# Side-chain swaps in a minibinder against an AhpD family alkylhydroperoxidase

The target is an AhpD family alkylhydroperoxidase from Novispirillum itersonii. Its site is largely helical, mixing nonpolar side chains with small hydroxyl groups and basic residues.

Target sequence: MTALTTRFDIRATNPVLATTLYSVTLMLDKTRFGKRLKHLMDLKISHLNGCLFCIEKHSGEGTEDGIPAETLTLMAGDDWQASPLLTDAEKEAIGWADGLTRGMDEAETDTRLARLRLHYPEQDIGTLIMITAMMNAWNRVGRAGYSHAQPDHSAA

Starting 88-residue minibinder: SAKKKVLERAANAAVKVLKKAPKDEKNEDVLDRALKAVKKVVDKADEVSDKDKKTILGVLNSALKPLIAMRYDDVDFDDFMKKIVDFQ

The two are predicted to dock like this:
């Protein structure tokens, strides 16, 4: 575990706004996705956005909720797409999170939404959109709030 | 810290209101009663500044709105509020 230097702590400067954002996260954790799929989506998005604090935090939470390490590790790369460790429904949700995070054109967005509808009712799709949006927001907060600069090892 | 201890006491007062609220009560009425309970704790807390009192009131107002909206979904009020207090 690499200790990250705090750059800017919005909990200290804007506690009400930060709490409002965190309250939405707690509501998403309460959904039927909170014990597994949300952890996987959060990890995938955090890897895509390079938020080291978020990766460590969500890896720990996924482990705590019983997700095997090999399944969590899949979120770091592209091998998840073919893995038998994920269901087809989970792959569509993770692919949705990946696509929304990277950016999709209109045709791809329509195609992915149609595939989500094969697995999820409309309210669940709304939840998956919100999970993606919220983790992207926390990744920006985490990247702004923690320095990712490598320690200077030169003792000269 | 005194601020975090007052926040926790006020949060616990609000949770007691939520646990007793009838299921068919309007959300805005439950919120109003929970915030009055919070205000009673905060107003008596001489160990914190007026700025900290406003922050505690604002933080709990922000947390209580979604919590009250979810109260039919088998939400653990104590756990939710503990996470809010710990987040601060």
């Amino acid at each position: 575990m690499t200790a990250l230097t705090t750059r800017f702590d919005i909990r200290a400067t804007n506690p009400v706004l930060a709490t409002t954002l965190y309250s939405v996260t707690l509501m998403l954790d309460k959904t039927r996705f909170g014990k597994r799929l949300k952890h996987l989506m959060d990890l995938k998005i955090s890897h895509l956005n390079g938020c080291l604090f978020c990766i460590e935090k969500h890896s720990g939470e996924g482990t705590e909720d019983g997700i095997p390490a090999e399944t969590l590790t899949l979120m770091a790369g592209d091998d998840w797409q073919a893995s038998p460790l994920l269901t087809d429904a989970e792959k569509e949700a993770i692919g949705w999170a990946d696509g929304l995070t990277r950016g999709m054109d209109e045709a791809e967005t329509d195609t992915r939404l149609a595939r989500l509808r094969l697995h999820y009712p409309e309210q669940d799709i709304g939840t998956l959109i919100m999970i993606t949006a919220m983790m992207n927001a926390w990744n920006r907060v985490g990247r702004a709030g923690y320095s990712h600069a490598q320690p200077d090892h030169s003792a000269a | 810290s005194a601020k975090k201890k007052v926040l926790e006491r006020a949060a616990n007062a609000a949770v007691k209101v939520l646990k007793k609220a009838p299921k068919d009560e309007k959300n805005e009425d439950v919120l109003d009663r929970a915030l009055k309970a919070v205000k009673k704790v905060v107003d008596k807390a001489d160990e914190v500044s007026d700025k900290d009192k406003k922050t505690i009131l604002g933080v709990l107002n922000s947390a209580l709105k979604p919590l009250i909206a979810m109260r039919y979904d088998d939400v653990d009020f104590d756990d939710f509020m503990k996470k809010i207090v710990d987040f601060q």

Binder helices 3 and 4 face a stretch of the target from R11 to K30, together with W138. All structures and outcomes here are computed predictions, not measurements. Each trial is compared with the current lead, initially the starting design.

## Trial 1: D79E

Binder D79, in helix 4, has no steady target contact. D79E yields a binder predicted to be about equivalent to the current lead, which stays. The longer glutamate forms a salt bridge with target K30, but competition from water may limit its value.

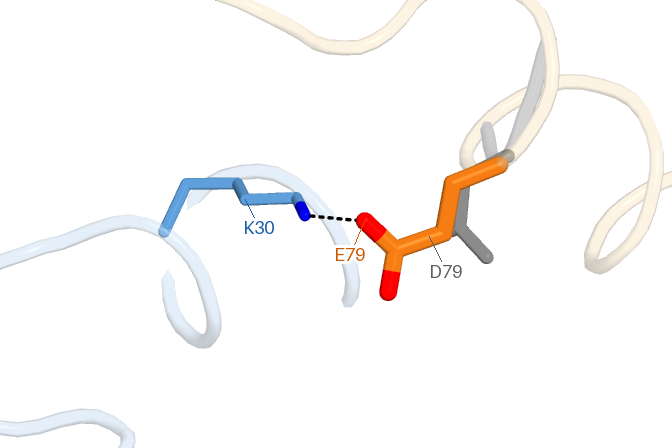
D79E beside target K30, with the old side chain gray, the new one orange and target residues blue. Dashes in these pictures mark polar contacts in a single prediction; the text counts only contacts that most of the models share.

## Trial 2: S62I+D74Q+K83M

Binder S62 in helix 3 hydrogen-bonds to target T20, K83 in helix 4 rests against target L26, and loop residue D74 has no steady partner. The predicted consequence is greatly weakened binding, and the swaps are dropped. No reliable bound arrangement emerges, so contacts cannot identify the cause.

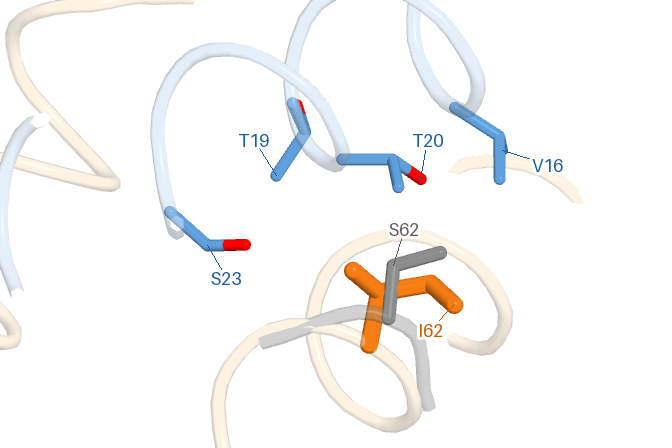
S62I near target V16, T19, T20 and S23.

## Trial 3: P66L+K83P+Q88N

Binder P66 in helix 3 touches target M27, K83 touches target L26, and terminal Q88 hydrogen-bonds to target T19. With these swaps, the modelled interface is worse than that of the current lead, which stays. L66 meets target S23 instead, while the other two keep their partners. Proline may strain helix 4, although no swap is isolated.

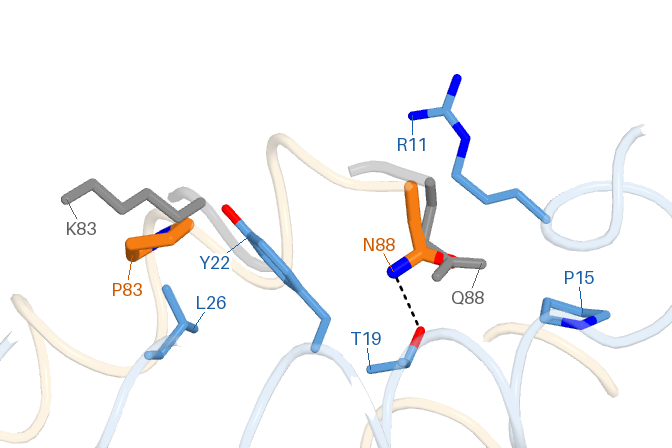
K83P+Q88N near target R11, P15, T19, Y22 and L26.

## Trial 4: V59K+A63S+F87P

In binder helix 3, V59 covers target P15, V16 and T19, and A63 grazes target S23. F87, in helix 4, sits against target R11, A18, Y22 and W138. The model suggests that the swaps leave affinity far lower, and they are discarded. The binder cannot be placed reliably. Removing an aromatic ring and putting charge on a nonpolar patch are both plausible causes.

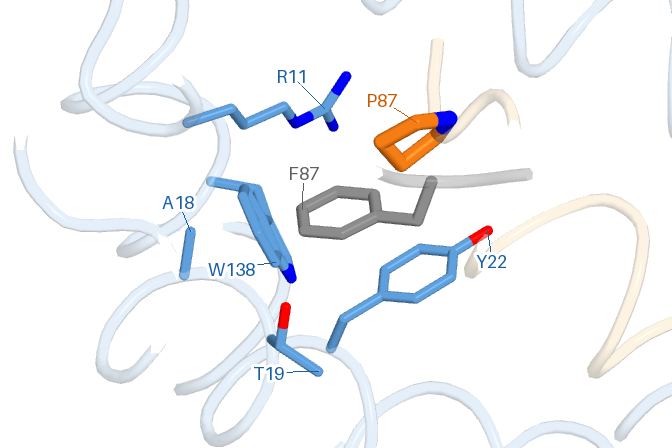
F87P near target R11, A18, T19, Y22 and W138.

## Trial 5: G58N+A63P+Q88E

Binder G58 and A63, in helix 3, brush target V16 and S23 respectively, while Q88 hydrogen-bonds to target T19. The swaps yield a predicted looser binder and are dropped. Those contacts persist, and binder I84 gains target S23, so contacts do not explain the loss. Proline may distort helix 3.

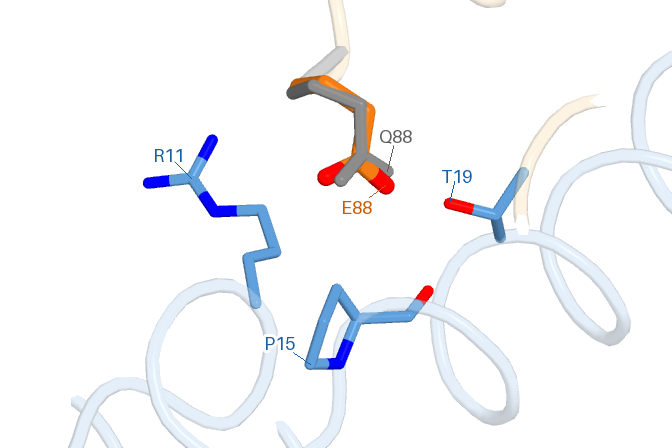
Q88E near target R11, P15 and T19.

## Trial 6: S62K

This swap replaces the binder serine bonded to target T20. The expected consequence is roughly preserved binding, leaving the lead unchanged. K62 lies against target V16, where its hydrocarbon stem may offset the lost hydrogen bond.

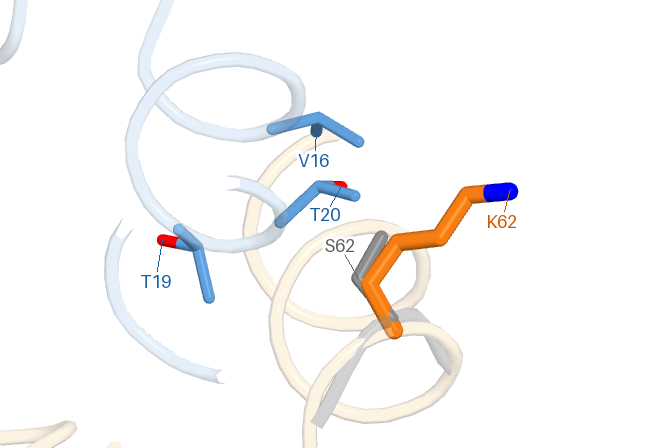
S62K near target V16, T19 and T20.

## Trial 7: V59M+P66A

Binder V59 covers target P15, V16 and T19, while P66 meets target M27. The modelled interface for V59M+P66A is better, and this becomes the current lead. Both positions keep their partners. Binder M70 gains target K30 and the F87 backbone hydrogen-bonds to target R11, while Q88 loses its bond to target T19. Flexible methionine may fit the patch better, or alanine may regularize helix 3; their contributions are not separated.

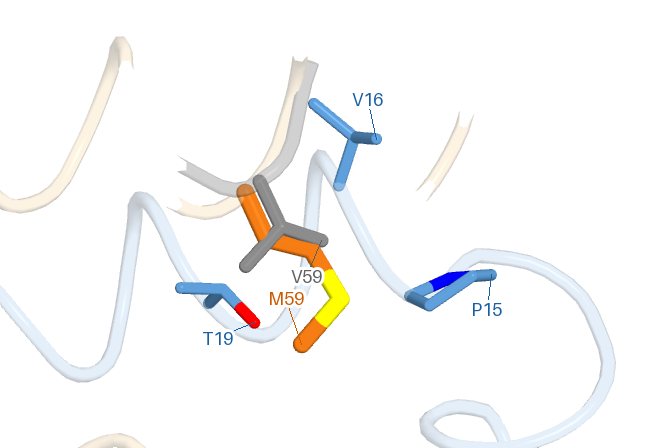
V59M near target P15, V16 and T19.

## Trial 8: G58A+A63S

Binder G58 and A63 only skim target V16 and S23. The model suggests that the swaps lower affinity, so the lead stays. Yet A58 now presses against V16, S63 hydrogen-bonds to S23, and binder F87 and Q88 both gain contact with target T19. These additions do not explain the decline, though stripping water from a hydroxyl can cost more than its bond returns.

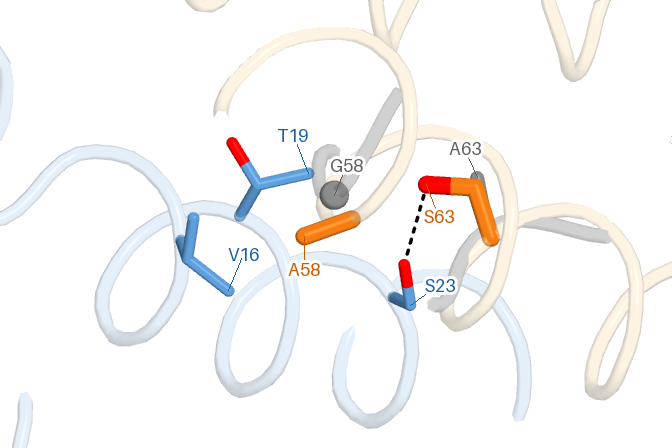
G58A+A63S near target V16, T19 and S23.

## Trial 9: K3R+S62A+D78E

Binder K3 in helix 1 and D78 in helix 4 lack steady target contacts, while S62 touches and hydrogen-bonds to target T20. The swaps yield a binder predicted to roughly match the lead, and are not kept. R3 grazes target R11 and P15, E78 remains unengaged, and Q88 regains its bond to target T19. A62 still touches T20, suggesting that the hydroxyl is dispensable.

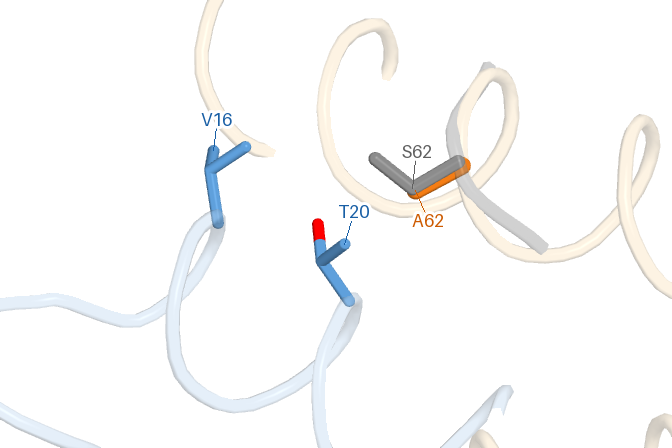
S62A near target V16 and T20.

## Trial 10: M70I

Binder M70, in helix 3, lies against target M27 and K30. The predicted consequence of M70I is strengthened binding, making this the current lead. Isoleucine keeps both partners. Being branched and less flexible, it may lose less freedom on settling against the methionine and the lysine stem.

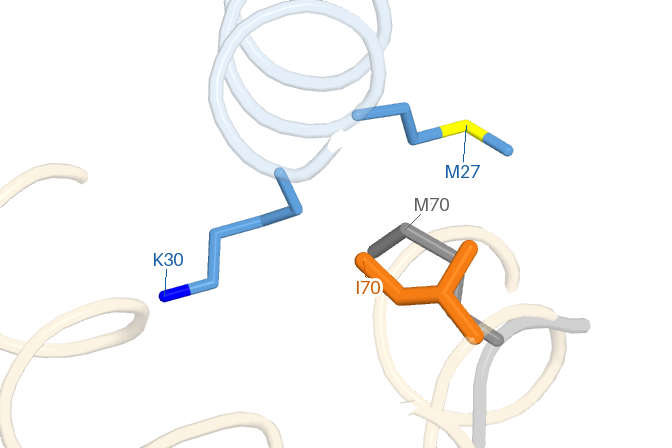
M70I near target M27 and K30.

## Trial 11: S62A

Here the binder hydroxyl bonded to target T20 is removed on its own. The computed interface is about equal to that of the current lead, which stays. Alanine retains contact with T20, so the hydrogen bond apparently adds little.

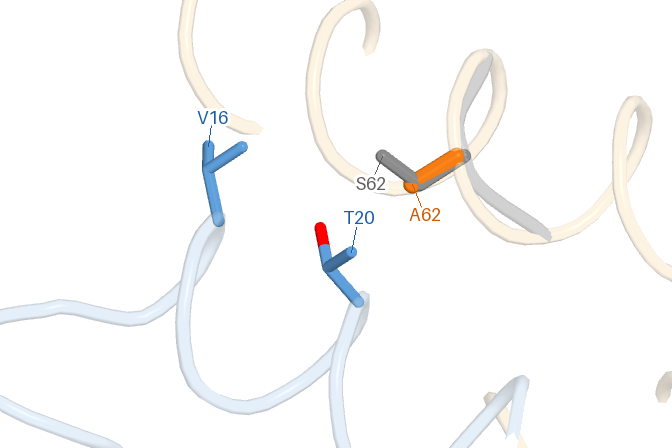
S62A beside target V16 and T20.

## Trial 12: L18V+S62A

Binder L18, in helix 1, has no steady target contact, while S62 bonds to target T20. The model suggests that the pair lowers affinity, and it is dropped. Binder V18 makes no steady contact either, and A62 still touches T20. Because S62A alone is neutral, L18V is the likely cause, perhaps through looser packing within the binder.

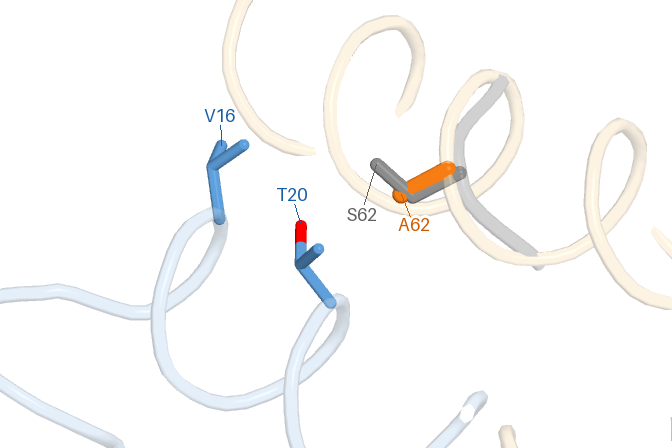
S62A with target V16 and T20.

## Trial 13: K3P+I70V+F80L

Binder K3 grazes target P15, I70 meets target M27 and K30, and F80 in helix 4 rests on target L26. The swaps yield a binder predicted to be far looser, and are discarded. P3 and V70 have no steady target contact, while L80 touches L26 and K30. Valine may be too short for its patch, but the proline or the lost ring could also contribute.

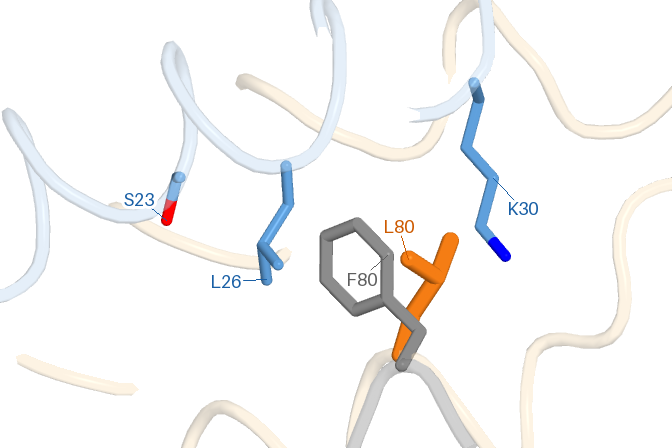
F80L near target S23, L26 and K30.

## Trial 14: K3R+K54Q+D73N

Binder K3 skims target P15, while K54 in helix 3 and loop residue D73 lack steady partners. The predicted consequence is strengthened binding, and all three swaps are kept. R3 brushes target R11 and P15, Q54 and N73 remain unengaged, and Q88 regains its bond to target T19. The same gains appear in trial 9 without benefit, so contacts do not explain this result.

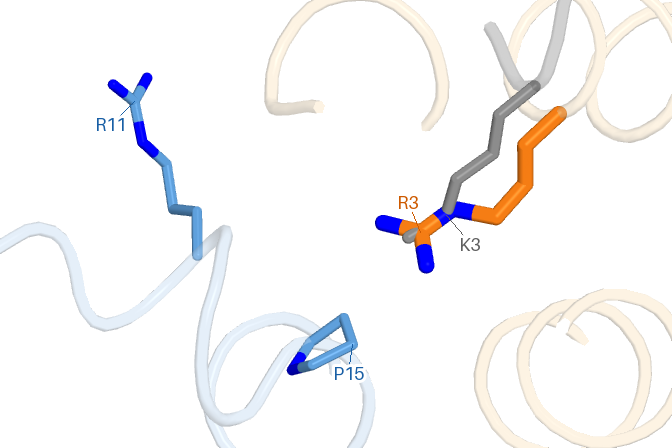
K3R near target R11 and P15.

## Trial 15: S62A+Q88N

Binder S62 and Q88 hydrogen-bond to target T20 and T19 respectively. The modelled interface for the pair roughly equals that of the current lead, which stays. A62 touches T20, N88 keeps the T19 bond, and binder I84 gains target S23. The shorter amide seems tolerated, which points to P66L or K83P for the loss in trial 3.

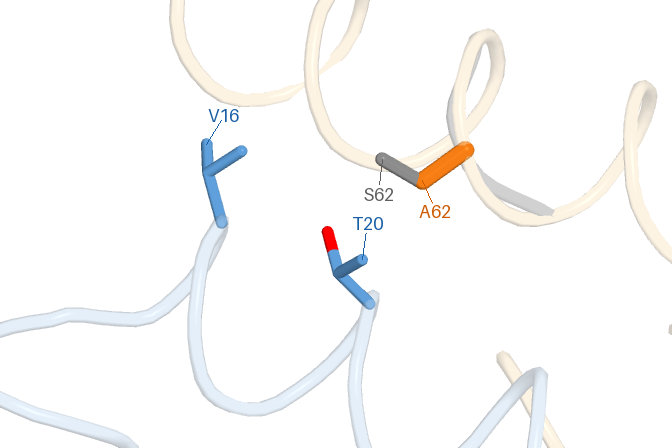
S62A alongside target V16 and T20.

## The design with K3R+K54Q+V59M+P66A+M70I+D73N

The best design comes from trial 14 and retains the swaps of trials 7 and 10. It is predicted to bind far better than the start, with a confidently modelled interface.

Final sequence: SARKKVLERAANAAVKVLKKAPKDEKNEDVLDRALKAVKKVVDKADEVSDKDKQTILGMLNSALKALIAIRYNDVDFDDFMKKIVDFQ

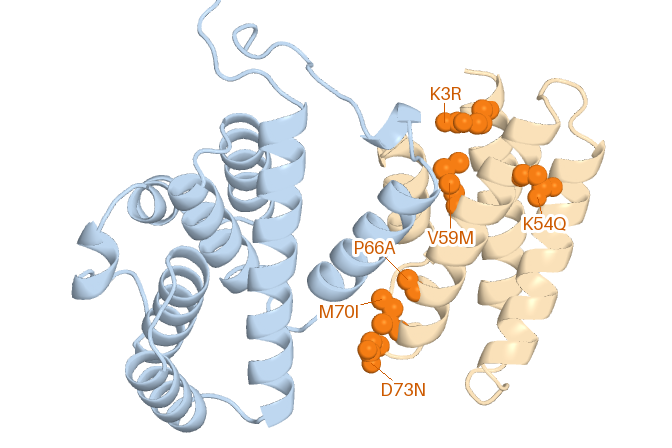
The final complex, with the target pale blue, the binder pale orange and side chains that differ from the start as orange spheres.

## What this target wants

The predictions favor a largely nonpolar face on binder helix 3: methionine at 59 over target P15, V16 and T19, introduced together with alanine at 66 near target M27, and isoleucine at 70 against target M27 and K30. On helix 4, every lead keeps F80, K83 and I84 around target L26, and aromatic F87 against target R11, A18, Y22 and W138.

Polar contacts appear more negotiable. Binder position 62 accepts serine, alanine or lysine, 79 either acid, and 88 either amide. The predictions disfavor shortening binder L18, and combinations that put proline into helices, enlarge 58 and 63, or place charge at 59 while removing the ring at 87. They favor well-fitted nonpolar packing on intact helices over simply adding contacts.